# Designing a minibinder against AclJ

The target is AclJ, a bacterial protein from the Terrabacteria group, possibly shown here as a single domain.

Target sequence: MDEAVRRALAIDKSSPARDRTVDITTIGRRSGRPRRIEIWFYRADGKVYLSSMPAKRGWYANLKANPAFTFHLKNGVVADLPATAVPVTDEAERRRVFAHFVDDLNQPGNPGRIAQPTHVEDWVAGSPLMEISFDE

Starting binder, 68 residues: GFDFFDDFLFQNYDYYFDIFVEAYKRMGRAGFKRMMKAQAARYKARNPLLAIEISQALEDVIRRVEDD

In silico complex, binder last:
Amino acid sequence: MDEAVRRALAIDKSSPARDRTVDITTIGRRSGRPRRIEIWFYRADGKVYLSSMPAKRGWYANLKANPAFTFHLKNGVVADLPATAVPVTDEAERRRVFAHFVDDLNQPGNPGRIAQPTHVEDWVAGSPLMEISFDE
Amino acid sequence: GFDFFDDFLFQNYDYYFDIFVEAYKRMGRAGFKRMMKAQAARYKARNPLLAIEISQALEDVIRRVEDD
């Protein structure tokens, strides 16, 4: 993996919104066509994740149907990364991982500029969670 | 204060989703996408995560109507 790409993926609590923002291209579950959207990615325990605030999400349904997708770095470093998504379904693991996201989003710097606090129980109950591996 | 998209995304998602499906049918694809882009742009600097969430939810509305 290219060093610039590795650094771009190594976001932390000091990272601004722009550095958390990527695109993904998934295969539409019904259409079979590429679907490109903007999304934040997250990190916990050295791993990369895709998630959204609690709601039903088309991108999650697409990845469950076809886990191969493209992860697009677009802010500063530009790279199209082949990737594979694996759903995180175990409640204890979901809670542990979401605790990291919620802690990050609730930090005083408020990188999402959300109405703090967001709550881990809501994310566990309603948020999609995919662990991402890169094919290189 | 009341924020329509906060209520949509976090309080009454399925209810407002159906309202947006009907709005898409009235406005047409081009009109709905223009409104979607404008809403996301309004929130981008103020609430970057909400702007992304709005865009995703409204894109899902488009797909619901177009895949039916």

The site spans target strand residues I37 to W40, neighbouring loops carrying R30, M53, R57 and R113, and nearby helices. All structures and binding outcomes here are computed, and none has been measured. Each mutant changes the binder and is compared with the incumbent, the best design so far, initially the starting one.

## 1. D14E+D67E

Does D14E+D67E bind more tightly or more loosely than the incumbent? Neither; it is predicted to bind about as well. Both changes lengthen an acid while preserving its contacts: position 14 grazes target K56, and position 67 rests against target R30. The starting design stays.

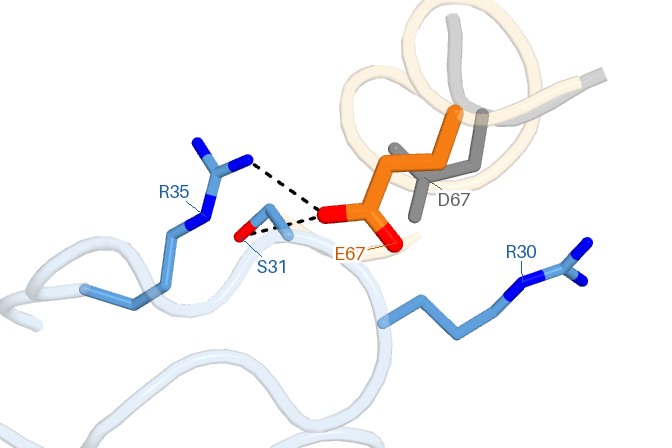
D67E near target R30, S31 and R35, with the old side chain gray, the new one orange and target residues blue. Throughout, dashed lines are the polar contacts of just the one model drawn; the discussion ignores those that don't recur across predictions.

## 2. R46I+A57P

Is the target held less tightly after R46I+A57P? Yes, far less, by prediction, and the binder cannot be placed reliably. The original residues only brush target R113 and R57, respectively. Proline lacks a backbone NH and may disrupt helix 4, the main binding helix, though its effect is not isolated.

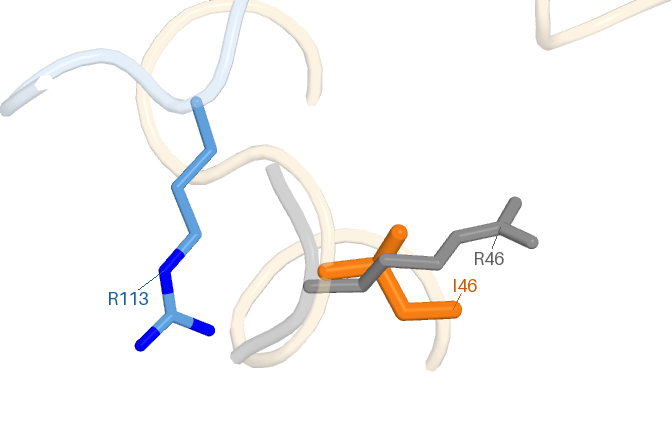
R46I beside target R113.

## 3. D14R+E53D+Q56Y

What should D14R+E53D+Q56Y do to binding? Probably weaken it greatly; no dependable complex emerges. Binder E53 normally forms a salt bridge with target R57 and hydrogen-bonds to the target M53 backbone, while binder Q56 bonds to target S52 and the E38 backbone. Aspartate may fall short, tyrosine may crowd the site, and arginine brings positive charge near target K56.

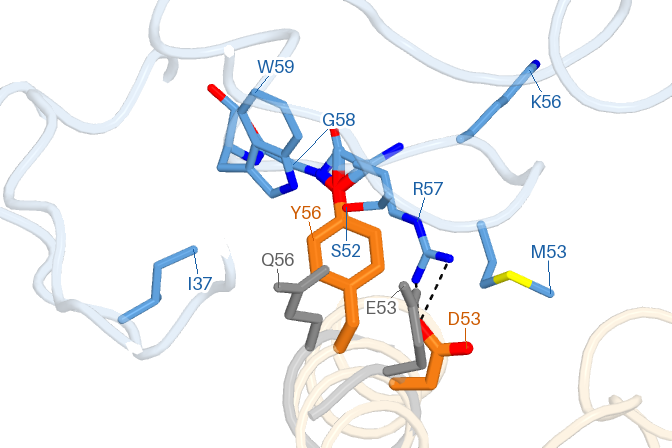
Q56Y and E53D among target I37, S52, M53, R57 and W59.

## 4. R46E+N47T

Is R46E+N47T favourable? It is predicted to be neutral, so the incumbent stays. Binder T47 lies against target R113 without asparagine's hydrogen bond to its backbone. However, the binder backbone gains bonds from E46 to target R113 and from L49 to target G112, which may compensate.

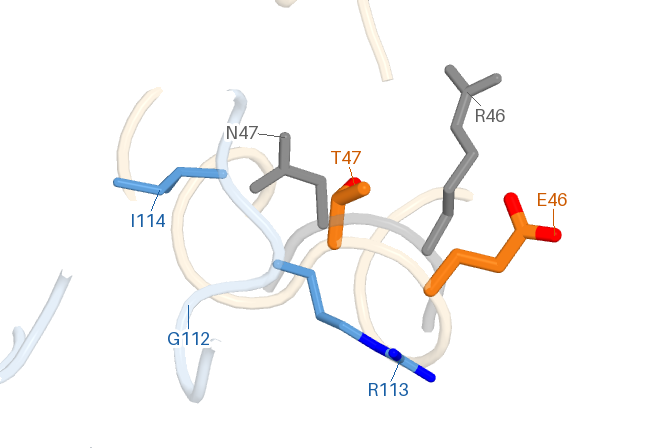
N47T and R46E beside target G112, R113 and I114.

## 5. I52R

True or false: with I52R, the binder no longer binds as well. True; predicted binding is far weaker, with no trustworthy placement. Binder I52, in helix 4, nestles against target E38, I39 and W40. A long, charged arginine probably fits poorly there, despite the nearby acid.

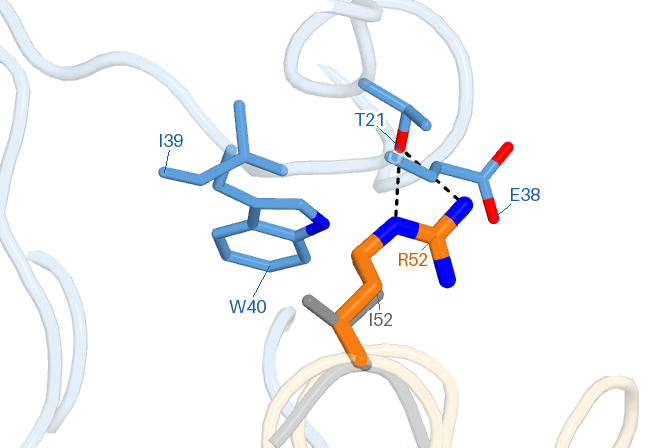
I52R facing target T21, E38, I39 and W40.

## 6. F2M

Does F2M leave binding unaffected? No, predicted binding rises, and this mutant becomes the incumbent. Neither residue at this N-terminal loop position keeps a lasting hold on the target, so contacts do not explain the gain.

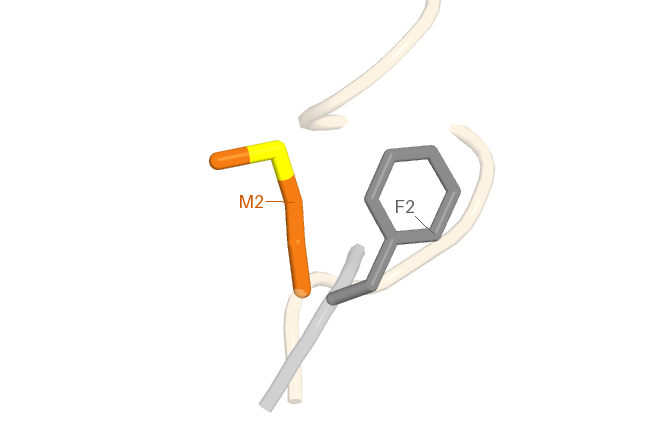
F2M, with no target residue close enough to draw.

## 7. L49F

Does L49F tighten or loosen binding? It loosens it in the model. Binder L49 fills a largely hydrophobic pocket formed by target W40, M53, L105, G112 and I114. Phenylalanine reaches target W123 but loses M53. New hydrogen bonds from binder Y13 to target R57 and binder Q56 to target W59 do not rescue the mutant.

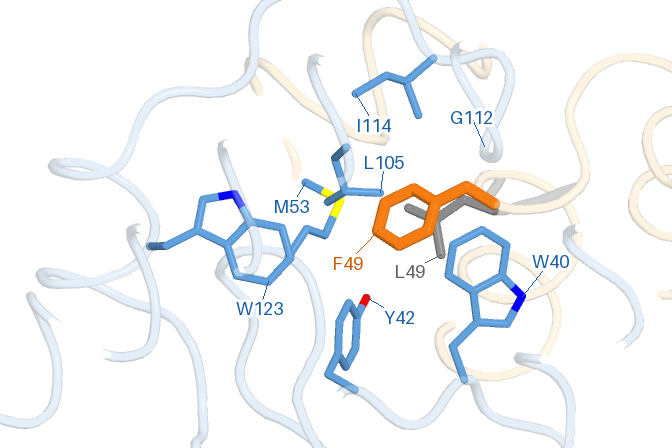
L49F among target W40, M53, L105, I114 and W123.

## 8. F10Y+E59M

Is binding weaker after F10Y+E59M? Yes, it is predicted to be much weaker. Position 10, in helix 1, still meets target M53, but position 59 gives up its contact with target I37. Binder N47 also loses its bond to the target R113 backbone. The two changes' effects cannot be separated here.

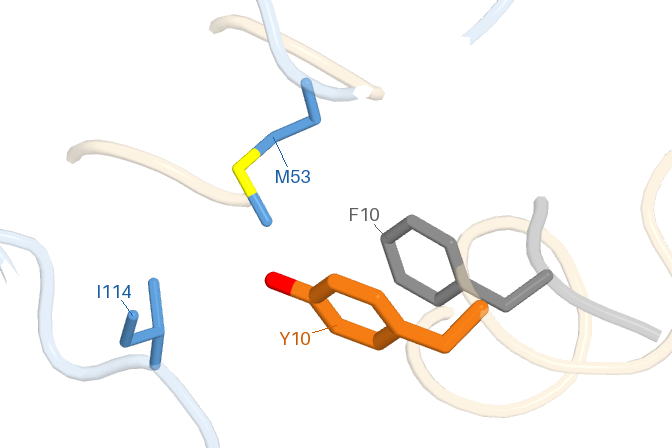
F10Y near target M53 and I114.

## 9. D6E+L49F+R63Q

What is expected of D6E+L49F+R63Q? It probably strengthens binding, and becomes the incumbent. Binder F49 now reaches target W123 while keeping M53. Binder R63 sat near the like-charged target R29; neutral glutamine removes that repulsion, keeps a hydrogen bond to target N62 and adds one to target R35. Position 6 stays off the interface. Since L49F alone lost ground, its benefit, if any, seems to depend on its companions.

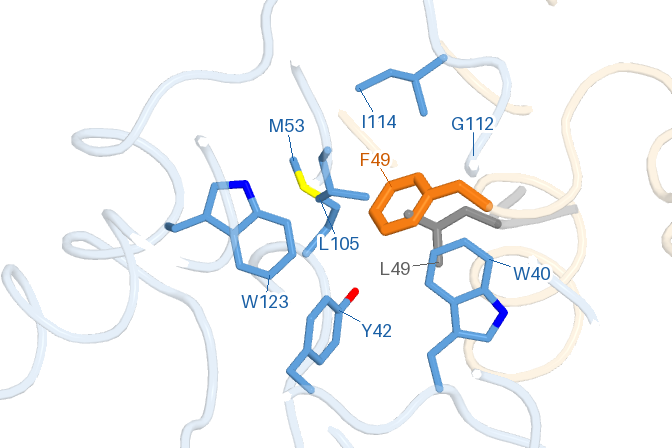
L49F surrounded by target W40, Y42, M53, L105, I114 and W123.

## 10. A45G+F49A

Does A45G+F49A favour binding? No, it is predicted to be strongly unfavourable. Binder A49 retains only target G112, leaving the hydrophobic pocket unfilled, a likely cause. Glycine at 45 also loses a backbone hydrogen bond to target R113 and may loosen helix 3.

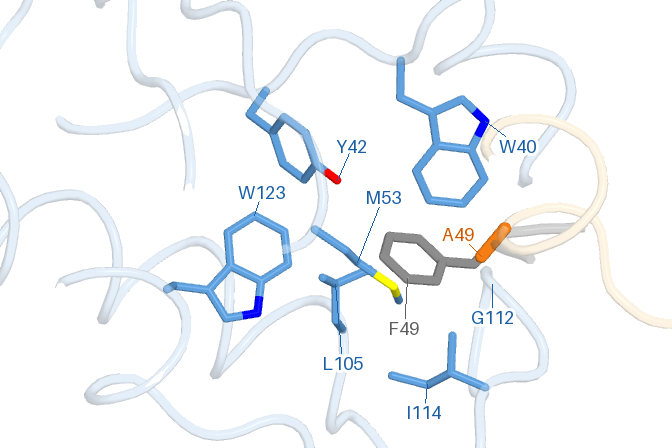
F49A facing target W40, M53, L105, G112, I114 and W123.

## 11. F10Y

True or false: F10Y binds less well than the incumbent. True, according to the prediction. Tyrosine sits more closely against target M53, and binder N47 bonds to the target R113 backbone. However, binder Q56 and D60 lose their hydrogen bond and salt bridge to target R57. The added hydroxyl may unsettle that region indirectly.

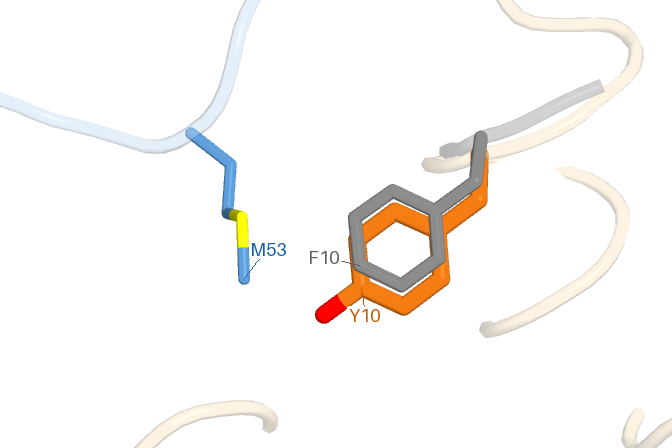
F10Y beside target M53.

## 12. N47Q+Q63V

Is binding untouched by N47Q+Q63V? No, predicted binding drops. Position 47 still only skims the target. Valine at 63 touches target R35 but cannot make glutamine's hydrogen bonds to target R35 and N62, plausibly part of the cost. Binder F49 also loses target L105 and its backbone bond to target G112.

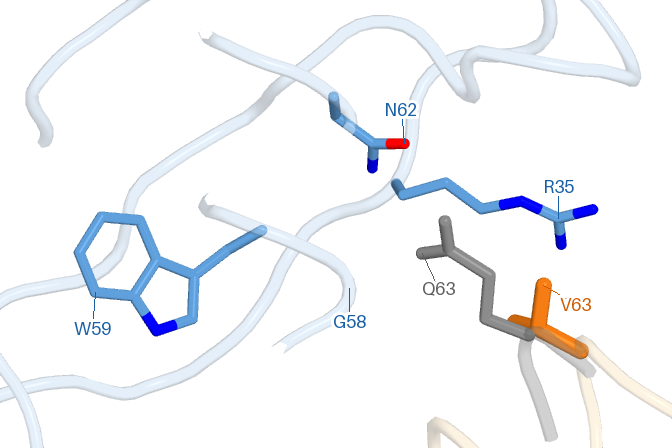
Q63V near target R35, G58, W59 and N62.

## 13. N47R+E59D

Does N47R+E59D bind more tightly or more loosely? More tightly, the model suggests, and both changes are carried forward. Binder R47 hydrogen-bonds to the target R113 backbone, which the incumbent's asparagine only grazed. Binder D59 keeps the contact with target I37. The added bond may help, but neither change is tested alone.

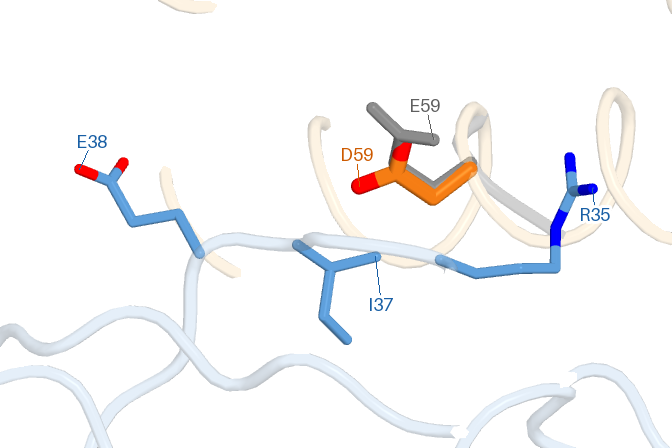
E59D near target R35, I37 and E38.

## 14. Q11F+I52S+I62E

Is the target bound less tightly after Q11F+I52S+I62E? Yes, in the prediction. Position 11 stays clear of the target. Serine at 52 scarcely reaches target E38, I39 and W40, and binder D67 loses its hold on target G28 and R29. These losses probably outweigh the new salt bridge from binder E62 to target R35.

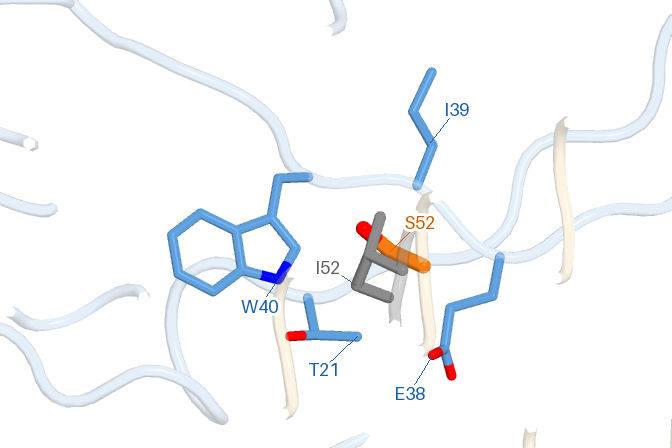
I52S facing target T21, E38, I39 and W40.

## 15. A57F

What is A57F likely to do to binding? It is expected to weaken it. Alanine lightly touches target R57, whereas phenylalanine finds no stable partner. Binder D60 loses its salt bridge to target R57, and binder D67 loses target G28 and R29, suggesting that the extra bulk shifts helix 4.

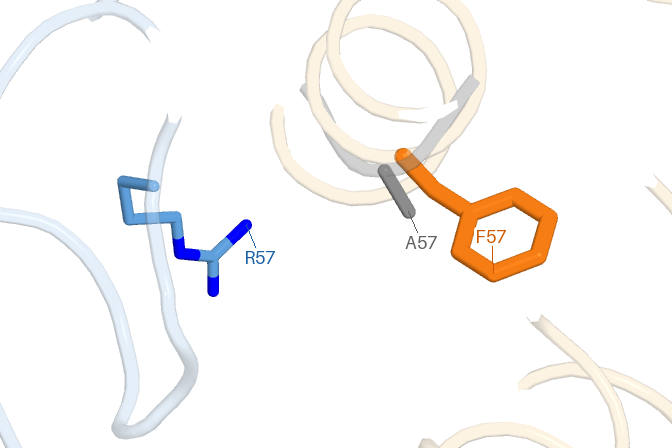
A57F beside target R57.

## 16. F10Y+Y13P

Is F10Y+Y13P favourable? No, it is predicted to be unfavourable. Position 10 keeps target M53, but proline at 13 loses tyrosine's contact with target A55 and may distort helix 2. F10Y already lost ground alone, so proline's share is uncertain.

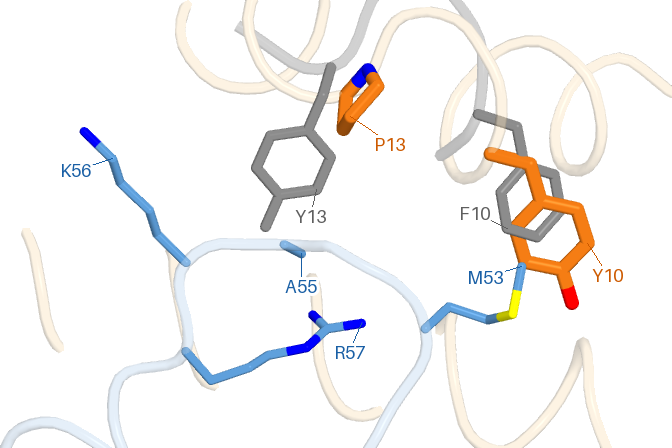
F10Y and Y13P near target M53, A55, K56 and R57.

## The final design and what AclJ wants

The best design is mutant 13, carrying F2M+D6E+N47R+L49F+E59D+R63Q. It is predicted to bind far better than the start, with a confidently modelled interface.

Final binder: GMDFFEDFLFQNYDYYFDIFVEAYKRMGRAGFKRMMKAQAARYKARRPFLAIEISQALDDVIQRVEDD

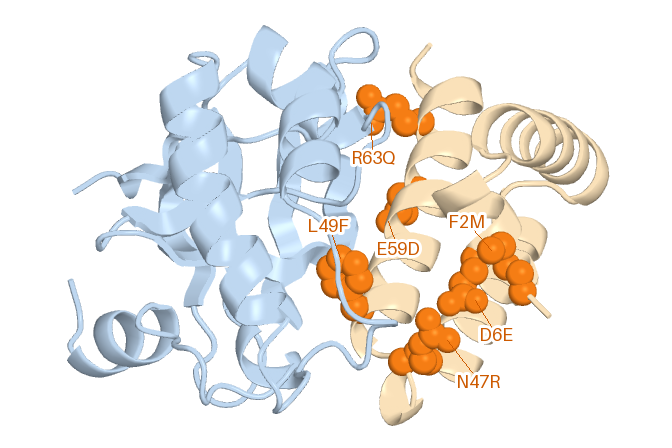
The final complex, with the target pale blue, the binder pale orange and side chains that differ from the start as orange spheres.

The predictions favor an interface built on binder helix 4. Position 49 suits a sizeable hydrophobic residue in the pocket at target W40, with phenylalanine succeeding only alongside other changes. Position 52 suits isoleucine against the target strand.

The favored design meets the target's arginines with acids: binder E53 and D60 pair with target R57, binder E66 with target R35, and binder D68 with target R29. Binder D67 hydrogen-bonds along the target R29 to S31 loop. Neutral, polar binder Q56 and Q63 bond to target W59 and N62, and binder R47 reaches the target R113 backbone. Binder F10 and Y13 add aromatic contacts with target M53 and A55.

The clearest things to avoid are arginine at binder position 52, phenylalanine at 57 and tyrosine at 10. Small residues at 49 or 52 and prolines in helices also look unfavourable, though they appear only in combined mutants.